# Fitting a Minibinder to a C40 Family Peptidase

A tryptophan stands in a loop of the target, a C40 family peptidase from Eggerthellaceae, offering a broad aromatic surface to a 94-residue minibinder. All structures and binding outcomes here are predictions from modeled complexes, not measurements.

Target sequence: MPPSGSVVDFARSQIGVPYEWGGSTPNVGLDCSGLTSWCWQQATGIWIGRTDGAQYSSARWRGPLSEAQPGDVLWTSGHVGICTSAGGGSYIHAPQPGQTVCESSWPQFVCALRW

Starting binder: MSGVSPEELRRMARRLVRRKRRLLAVARRLFSPEEVRDFSRLLRGYILHIRAKRDKISLDEFMYYRQRYENLRRSIRENAEKKGLGEEAARLLR

Modelled complex:
Amino acid sequence: MPPSGSVVDFARSQIGVPYEWGGSTPNVGLDCSGLTSWCWQQATGIWIGRTDGAQYSSARWRGPLSEAQPGDVLWTSGHVGICTSAGGGSYIHAPQPGQTVCESSWPQFVCALRW
Amino acid sequence: MSGVSPEELRRMARRLVRRKRRLLAVARRLFSPEEVRDFSRLLRGYILHIRAKRDKISLDEFMYYRQRYENLRRSIRENAEKKGLGEEAARLLR
């Protein structure tokens, strides 16, 4: 069993971590897909892919935001985040260089991914 | 994208900054300050970061920022449609 904690729990643990281009090191620096891959690996043991494109391709389920559940990866080409509310209305993401991992509600994703 | 010179990349980046500023103005016309708080923070961060890079911005970084602009532009259109403002948004985003 991986360490206890949900995908969302792991995402919350990284709030405040700086965005780093190409970053995949929790507590030090993460880019958008570095955050989502780390969270899923920690919570489920599943490697979902390093990039947004790889995560899209490997997903076992892809569906509309209306079916999104906490823990799903919310996806648009070039960006991903971890869903924190049913329907995808809130999420945690590593937004961009110069900012830190944070929660947001601005709707920017087109689908939800799950493994 | 072989053949893109540092000077061309700088011009492209400056044009992208202008487009992002215009997009922020559109969002502020369509949505309340609370609705666009995260959006505004994101776009201002992009503008400041691109300007800080000057002639050091790489093609990969530029393509990232352009992709994000396109995603955010789409999100404005879609969110406006949900509020019944789709026609106005389409006009403002032309």
């Amino acid at each position: 069993m991986p360490p206890s904690g949900s995908v969302v729990d792991f995402a919350r643990s990284q709030i405040g971590v700086p965005y780093e281009w190409g970053g995949s090191t929790p507590n030090v620096g993460l880019d958008c897909s570095g955050l989502t891959s780390w969270c899923w690996q920690q919570a489920t043991g599943i490697w979902i892919g390093r990039t947004d494109g790889a995560q899209y391709s490997s997903a076992r389920w892809r569906g509309p935001l209306s079916e999104a559940q906490p823990g799903d990866v919310l996806w648009t080409s070039g960006h991903v985040g971890i869903c924190t509310s049913a329907g995808g209305g809130s999420y945690i993401h590593a937004p961009q260089p110069g900012q830190t991992v944070c929660e947001s509600s601005w709707p920017q994703f087109v689908c939800a991914l799950r493994w | 994208m072989s053949g893109v010179s540092p000077e061309e990349l700088r011009r492209m980046a400056r044009r992208l900054v202008r487009r992002k500023r215009r997009l922020l103005a559109v969002a502020r016309r369509l949505f309340s300050p609370e609705e666009v708080r995260d959006f505004s923070r994101l776009l201002r961060g992009y503008i400041l970061h691109i300007r800080a890079k000057r002639d050091k911005i790489s093609l990969d970084e530029f393509m990232y920022y352009r992709q994000r602009y396109e995603n955010l532009r789409r999100s404005i259109r879609e969110n406006a449609e949900k509020k019944g403002l789709g026609e106005e948004a389409a006009r403002l985003l032309r």

That tryptophan is target W106. The binder's second and third helices both rest against it and extend toward the target's P95–P97 loop, while the third also meets target W21 and S77. Each candidate mutates the parent, the best binder so far, and is compared with it.

## 1. E61->D and Y64->D

Together, E61->D and Y64->D are predicted to be unfavorable for binding. In the parent's third helix, E61 grazes target W21, while Y64 packs against that ring and hydrogen-bonds to the target's P95 backbone. The candidate cannot be placed reliably on the target. Losing aromatic packing is a plausible cause, but the mutations are not tested separately. The parent stays.

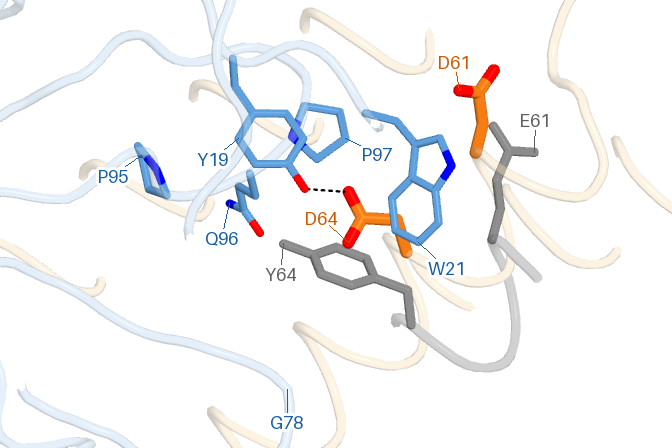
Y64->D and E61->D are shown near target W21 and P95, with old side chains gray, new ones orange and target residues blue. In every panel, a dashed line is a polar contact in that particular model; some don't hold up in repeat predictions, and the text doesn't count them.

## 2. F39->P and L48->K

Scoring F39->P with L48->K suggests much better binding. Both lie in the second helix. Proline packs against target W106, as phenylalanine did, while neither residue at 48 makes steady contact.

Binder R41 gains a backbone hydrogen bond to target Q96, and binder H49 bonds to the target's P97 backbone. Binder V36 leaves target W106, and binder D38 loses some contact with target S104 and S105. Proline constrains the backbone and may reseat the helix, although the credit belongs to the pair. Both mutations are carried forward.

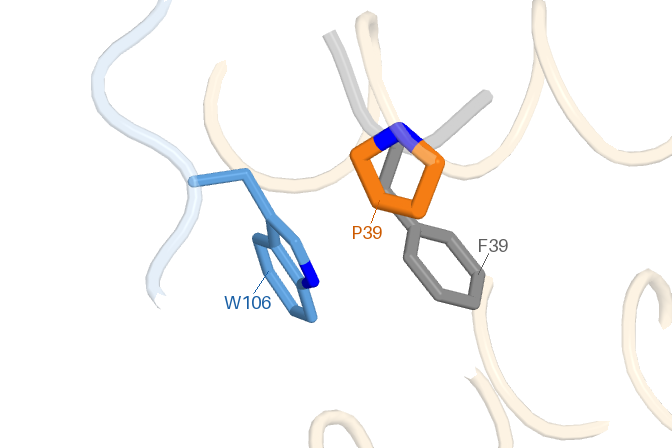
F39->P is shown beside target W106.

## 3. Y65->I

The Y65->I variant is predicted to be less able to bind. In the third helix, tyrosine only brushes target P97, and isoleucine has no lasting contact. Binder Y64 gains a hydrogen bond to target Y19, but binder R41 loses its packing on target Q99 and binder H49 its bond to target P97. The tyrosine may support the interface indirectly, and it is kept.

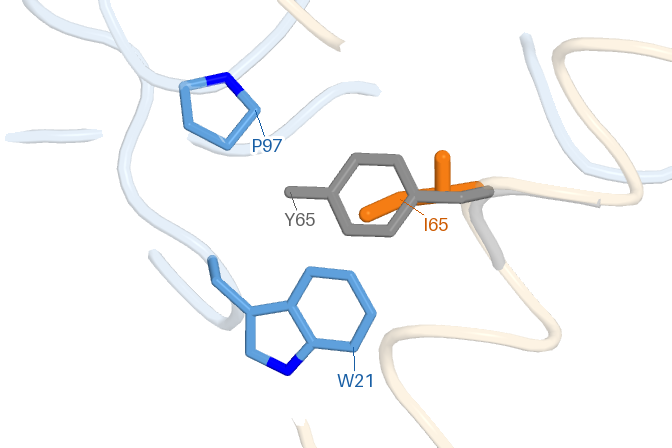
Y65->I is shown with target W21 and P97.

## 4. L42->R

Against the target, the modeled L42->R variant performs far worse than the parent. Leucine, in the second helix, packs against target P95 and Q96. Arginine keeps this packing, reaches target H93, and hydrogen-bonds to target Q108 and, through its backbone, Q96. These gains do not explain the result, though confining a long, charged side chain may cost more than the bonds repay. Leucine remains.

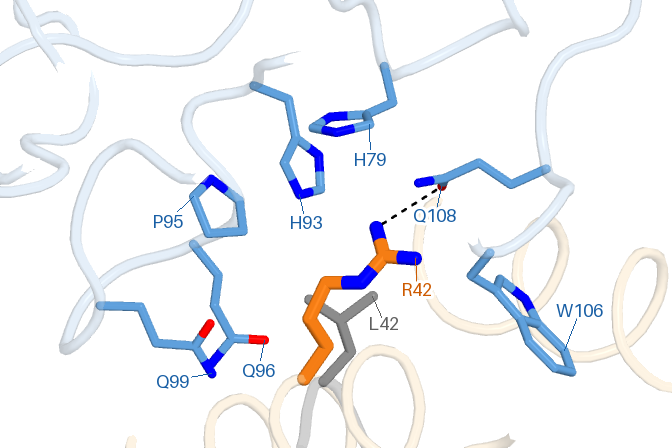
L42->R is shown among target H93, P95, Q96 and Q108.

## 5. N79->H

N79->H is predicted to be roughly neutral for binding. In the third helix, asparagine packs against target W106 and P107 and hydrogen-bonds to the P107 backbone. Histidine keeps only the W106 contact, suggesting that the bond is dispensable. The parent is retained.

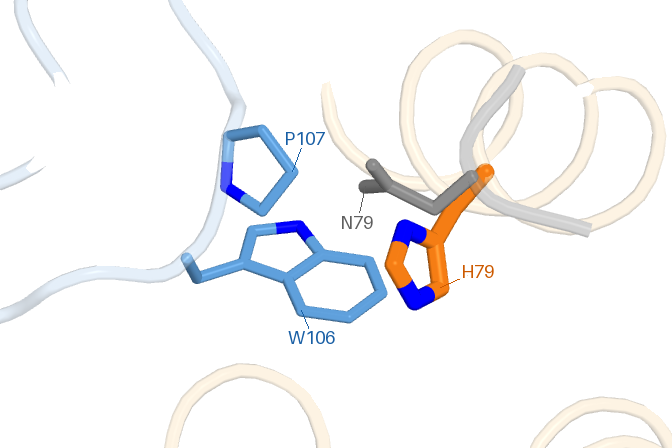
N79->H is shown beside target W106 and P107.

## 6. N71->S

Scoring N71->S suggests poorer binding. Asparagine reaches from the third helix to hydrogen-bond with the target's S77 backbone. Serine, probably too short to bridge the gap, merely grazes target T76 and S77. Binder R68 also loses its bond to the target's P95 backbone. Asparagine stays.

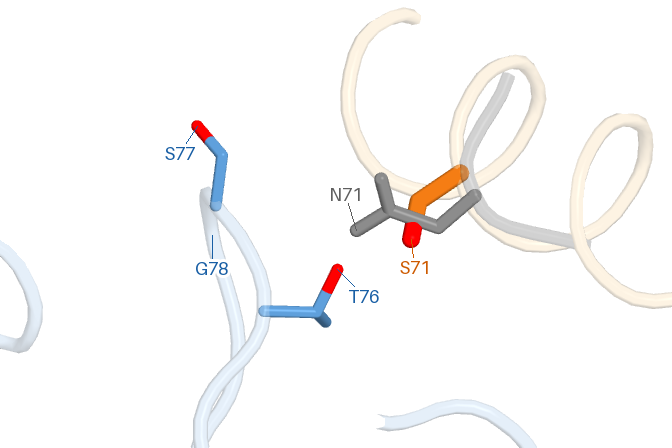
N71->S is shown with target T76, S77 and G78.

## 7. E35->R and P39->Y

The variant combining E35->R and P39->Y is predicted to be far less able to bind. In the parent's second helix, E35 skims target W106 and P39 packs against it. The candidate yields no dependable bound arrangement, so its contacts cannot be read. The charge reversal, the bulky replacement for proline, or both could be responsible. Neither is kept.

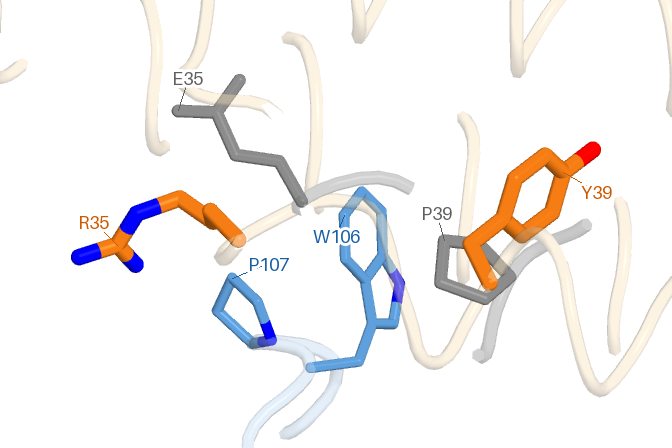
P39->Y and E35->R are shown near target W106 and P107.

## 8. P39->I

In the model, the P39->I variant performs worse than the parent. Isoleucine still packs against target W106. Binder D38 and R41 recover contacts seen in the starting design, while binder H49 and R68 lose their bonds to the backbone of target P97 and P95, respectively. Proline therefore seems to offer more than a nonpolar surface, perhaps by shaping the helix, and it remains.

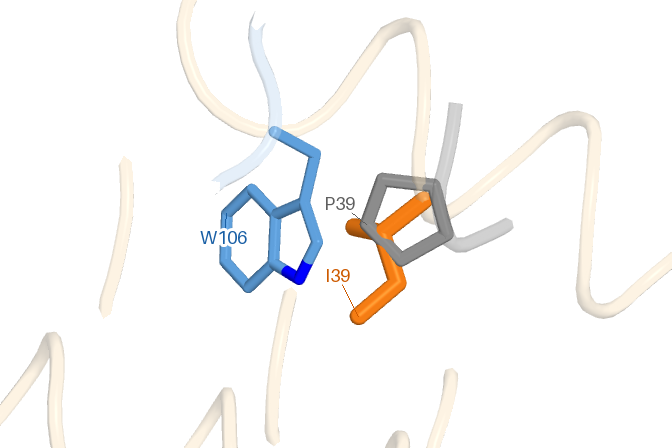
P39->I is shown against target W106.

## 9. L42->F

L42->F is expected to be unfavorable for binding. Phenylalanine gives up leucine's packing on target P95 and Q96, resting instead on target H93 and bonding to Q96 through its backbone. Nearby hydrogen bonds rearrange, with binder H49 losing its bond to target P97. Taken with the arginine result, this suggests a space suited to a compact aliphatic side chain. The parent stays.

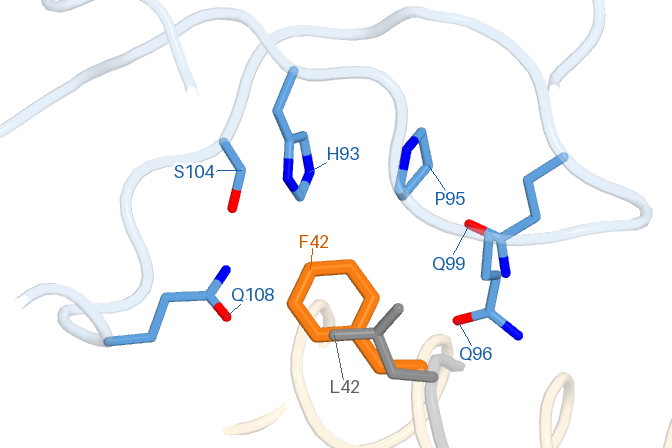
L42->F is shown among target H93, P95 and Q96.

## 10. H49->Y

Scoring H49->Y suggests better binding. In the second helix, histidine packs against target P97 and hydrogen-bonds to its backbone, whereas tyrosine makes no steady contact. Binder L42 takes over from R41 in forming a backbone bond to target Q96, and binder S75 gains packing on target W106. Binder R41 and Y46 lose packing on target Q99 and Q96, respectively. These exchanges offer no clear explanation. The candidate becomes the parent.

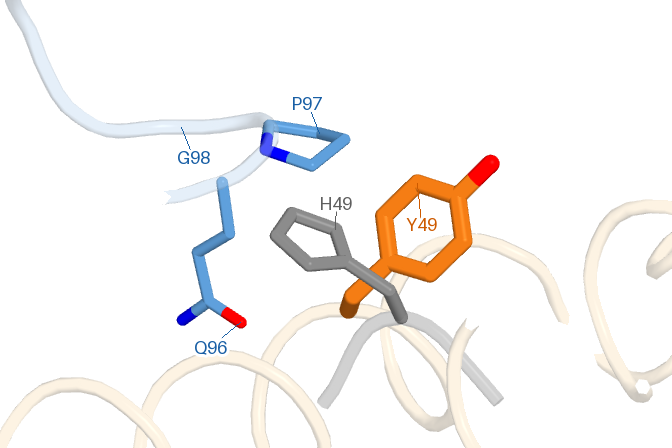
H49->Y is shown near target Q96, P97 and G98.

## 11. Y46->I

The Y46->I variant is predicted to be much less able to bind. The second-helix tyrosine only grazes target Q96, while isoleucine bonds to it through the binder backbone. Several contacts appear elsewhere, but binder Y64 loses its packing on target P97. The contacts hardly account for so large a drop, although a branched, nonpolar side chain may sit poorly beside the target's glutamine. The mutation is dropped.

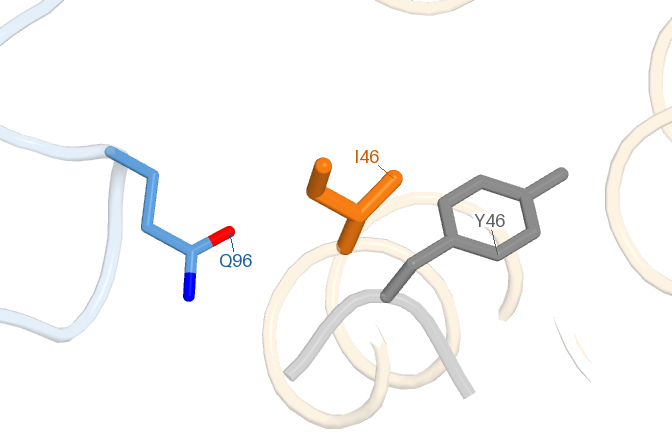
Y46->I is shown beside target Q96.

## 12. I76->V

Against the target, the modeled I76->V variant performs about on par with the parent. Both side chains pack from the third helix onto target W106, so isoleucine's extra carbon appears to add little. The parent is unchanged.

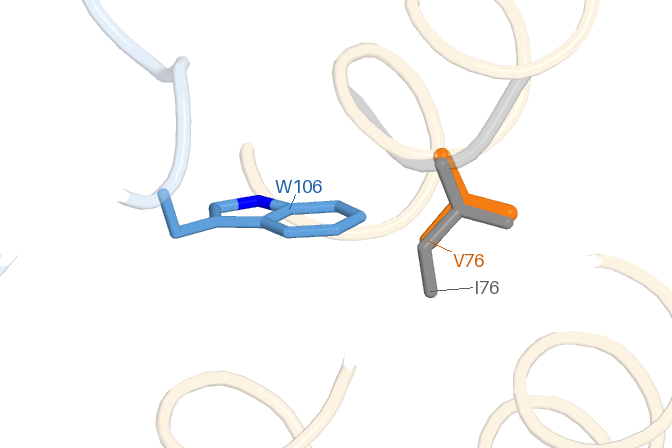
I76->V is shown against target W106.

## 13. D38->E and R74->G

Together, D38->E and R74->G are predicted to be strongly unfavorable for binding. In the second helix, aspartate hydrogen-bonds to target S104, whereas the longer glutamate only packs against target S104 and W106. In the third, glycine removes arginine's bond to target T76 and may loosen the helix. Binder S75 also loses packing on target W106. The mutations' separate effects are unknown, and neither is kept.

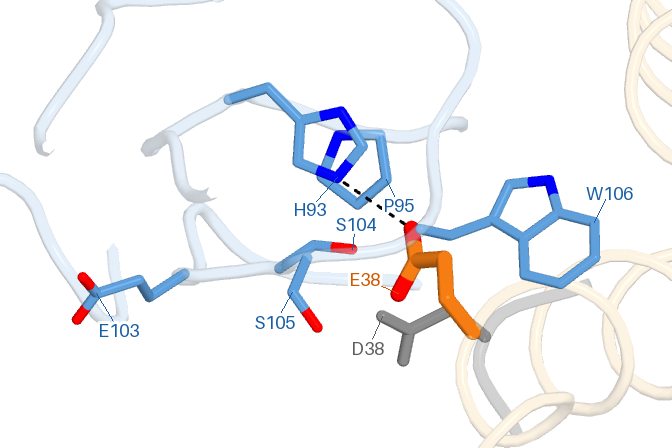
D38->E is shown near target S104, S105 and W106.

## 14. Y46->Q

Scoring Y46->Q suggests better binding. Glutamine replaces tyrosine's glancing contact with a hydrogen bond to target Q96, and binder R41 regains packing on target Q99. A flexible amide can both donate and accept hydrogen bonds, which may suit this neighbor better than either a bulky ring or isoleucine's hydrocarbon. The mutation is carried forward.

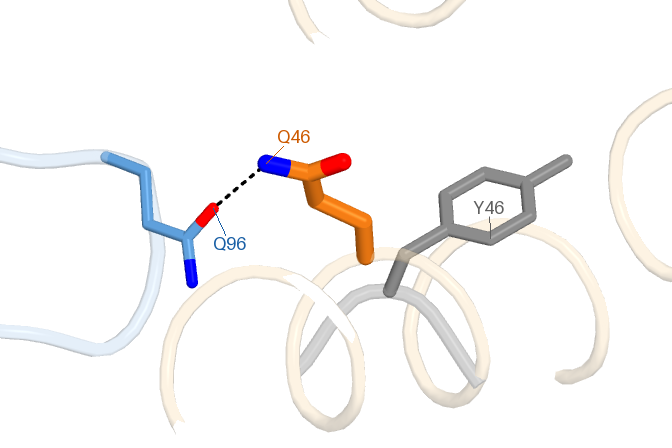
Y46->Q is shown beside target Q96.

## 15. N79->Q

The N79->Q variant is predicted to be about as able to bind as the parent. Glutamine preserves the packing on target W106 and P107 but loses the bond to the P107 backbone, and binder S75 stops packing on target Q108. As with histidine, touching the tryptophan seems sufficient. Asparagine is retained.

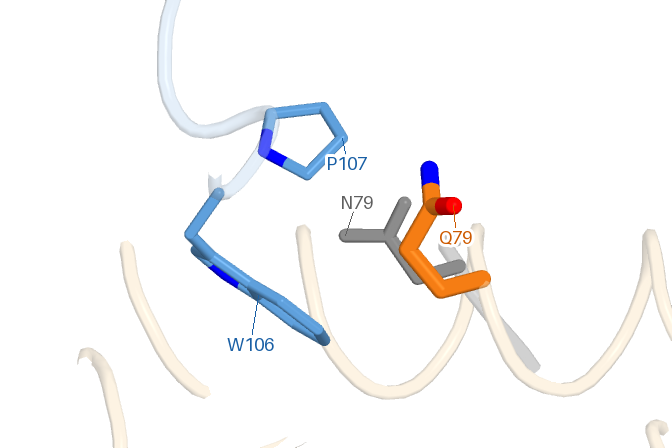
N79->Q is shown with target W106 and P107.

## 16. D38->N

In the model, the D38->N variant performs far worse than the parent. Asparagine keeps the hydrogen bond to target S104, although binder L42 loses packing on target P95. Because the two side chains are nearly the same size, aspartate's charge may matter. Charge alone is no guarantee, since glutamate also fares badly, albeit alongside another mutation. Aspartate stays.

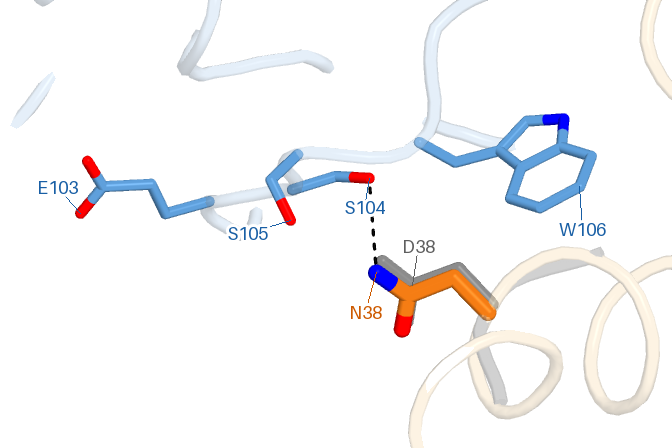
D38->N is shown near target E103, S104 and W106.

## What this target wants from a binder

The best design comes from candidate 14 and carries F39->P, Y46->Q, L48->K and H49->Y. Its modeled interface is confident, and it is predicted to bind far better than the starting binder.

Final binder: MSGVSPEELRRMARRLVRRKRRLLAVARRLFSPEEVRDPSRLLRGQIKYIRAKRDKISLDEFMYYRQRYENLRRSIRENAEKKGLGEEAARLLR

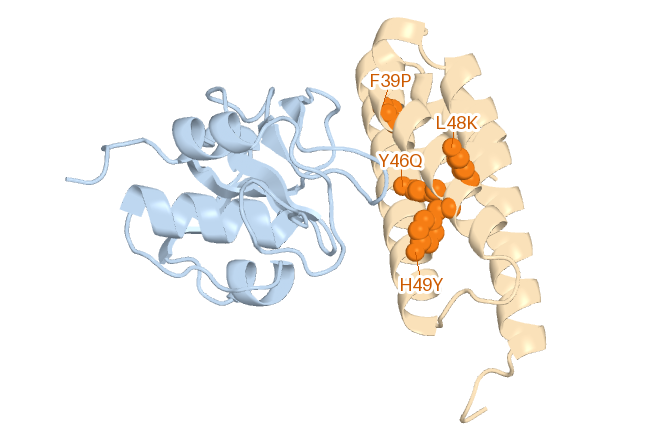
The final complex shows the target in pale blue and the binder in pale orange, with side chains that differ from the start as orange spheres.

The predictions favor surrounding target W106 with binder F31, P39, S75, I76 and N79. Proline is preferred at 39, while 76 tolerates valine and 79 accepts histidine or glutamine.

Along the target's P95–P97 loop, they favor a compact leucine at binder position 42 and a hydrogen-bonding glutamine at 46. Tyrosine is preferred at 49 and 65, despite little direct contact. Binder Y64 packs against target W21 and P97, though it is never mutated alone.

The favored polar contacts pair binder D38 with target S104 and binder N71 with the target's S77 backbone. Binder Q67, R68 and R74 add hydrogen bonds whose individual value is untested.

The predictions argue against arginine or phenylalanine at binder position 42, isoleucine at 39, 46 or 65, serine at 71 and asparagine at 38. They favor side chains that fit their surroundings over those that simply add contacts.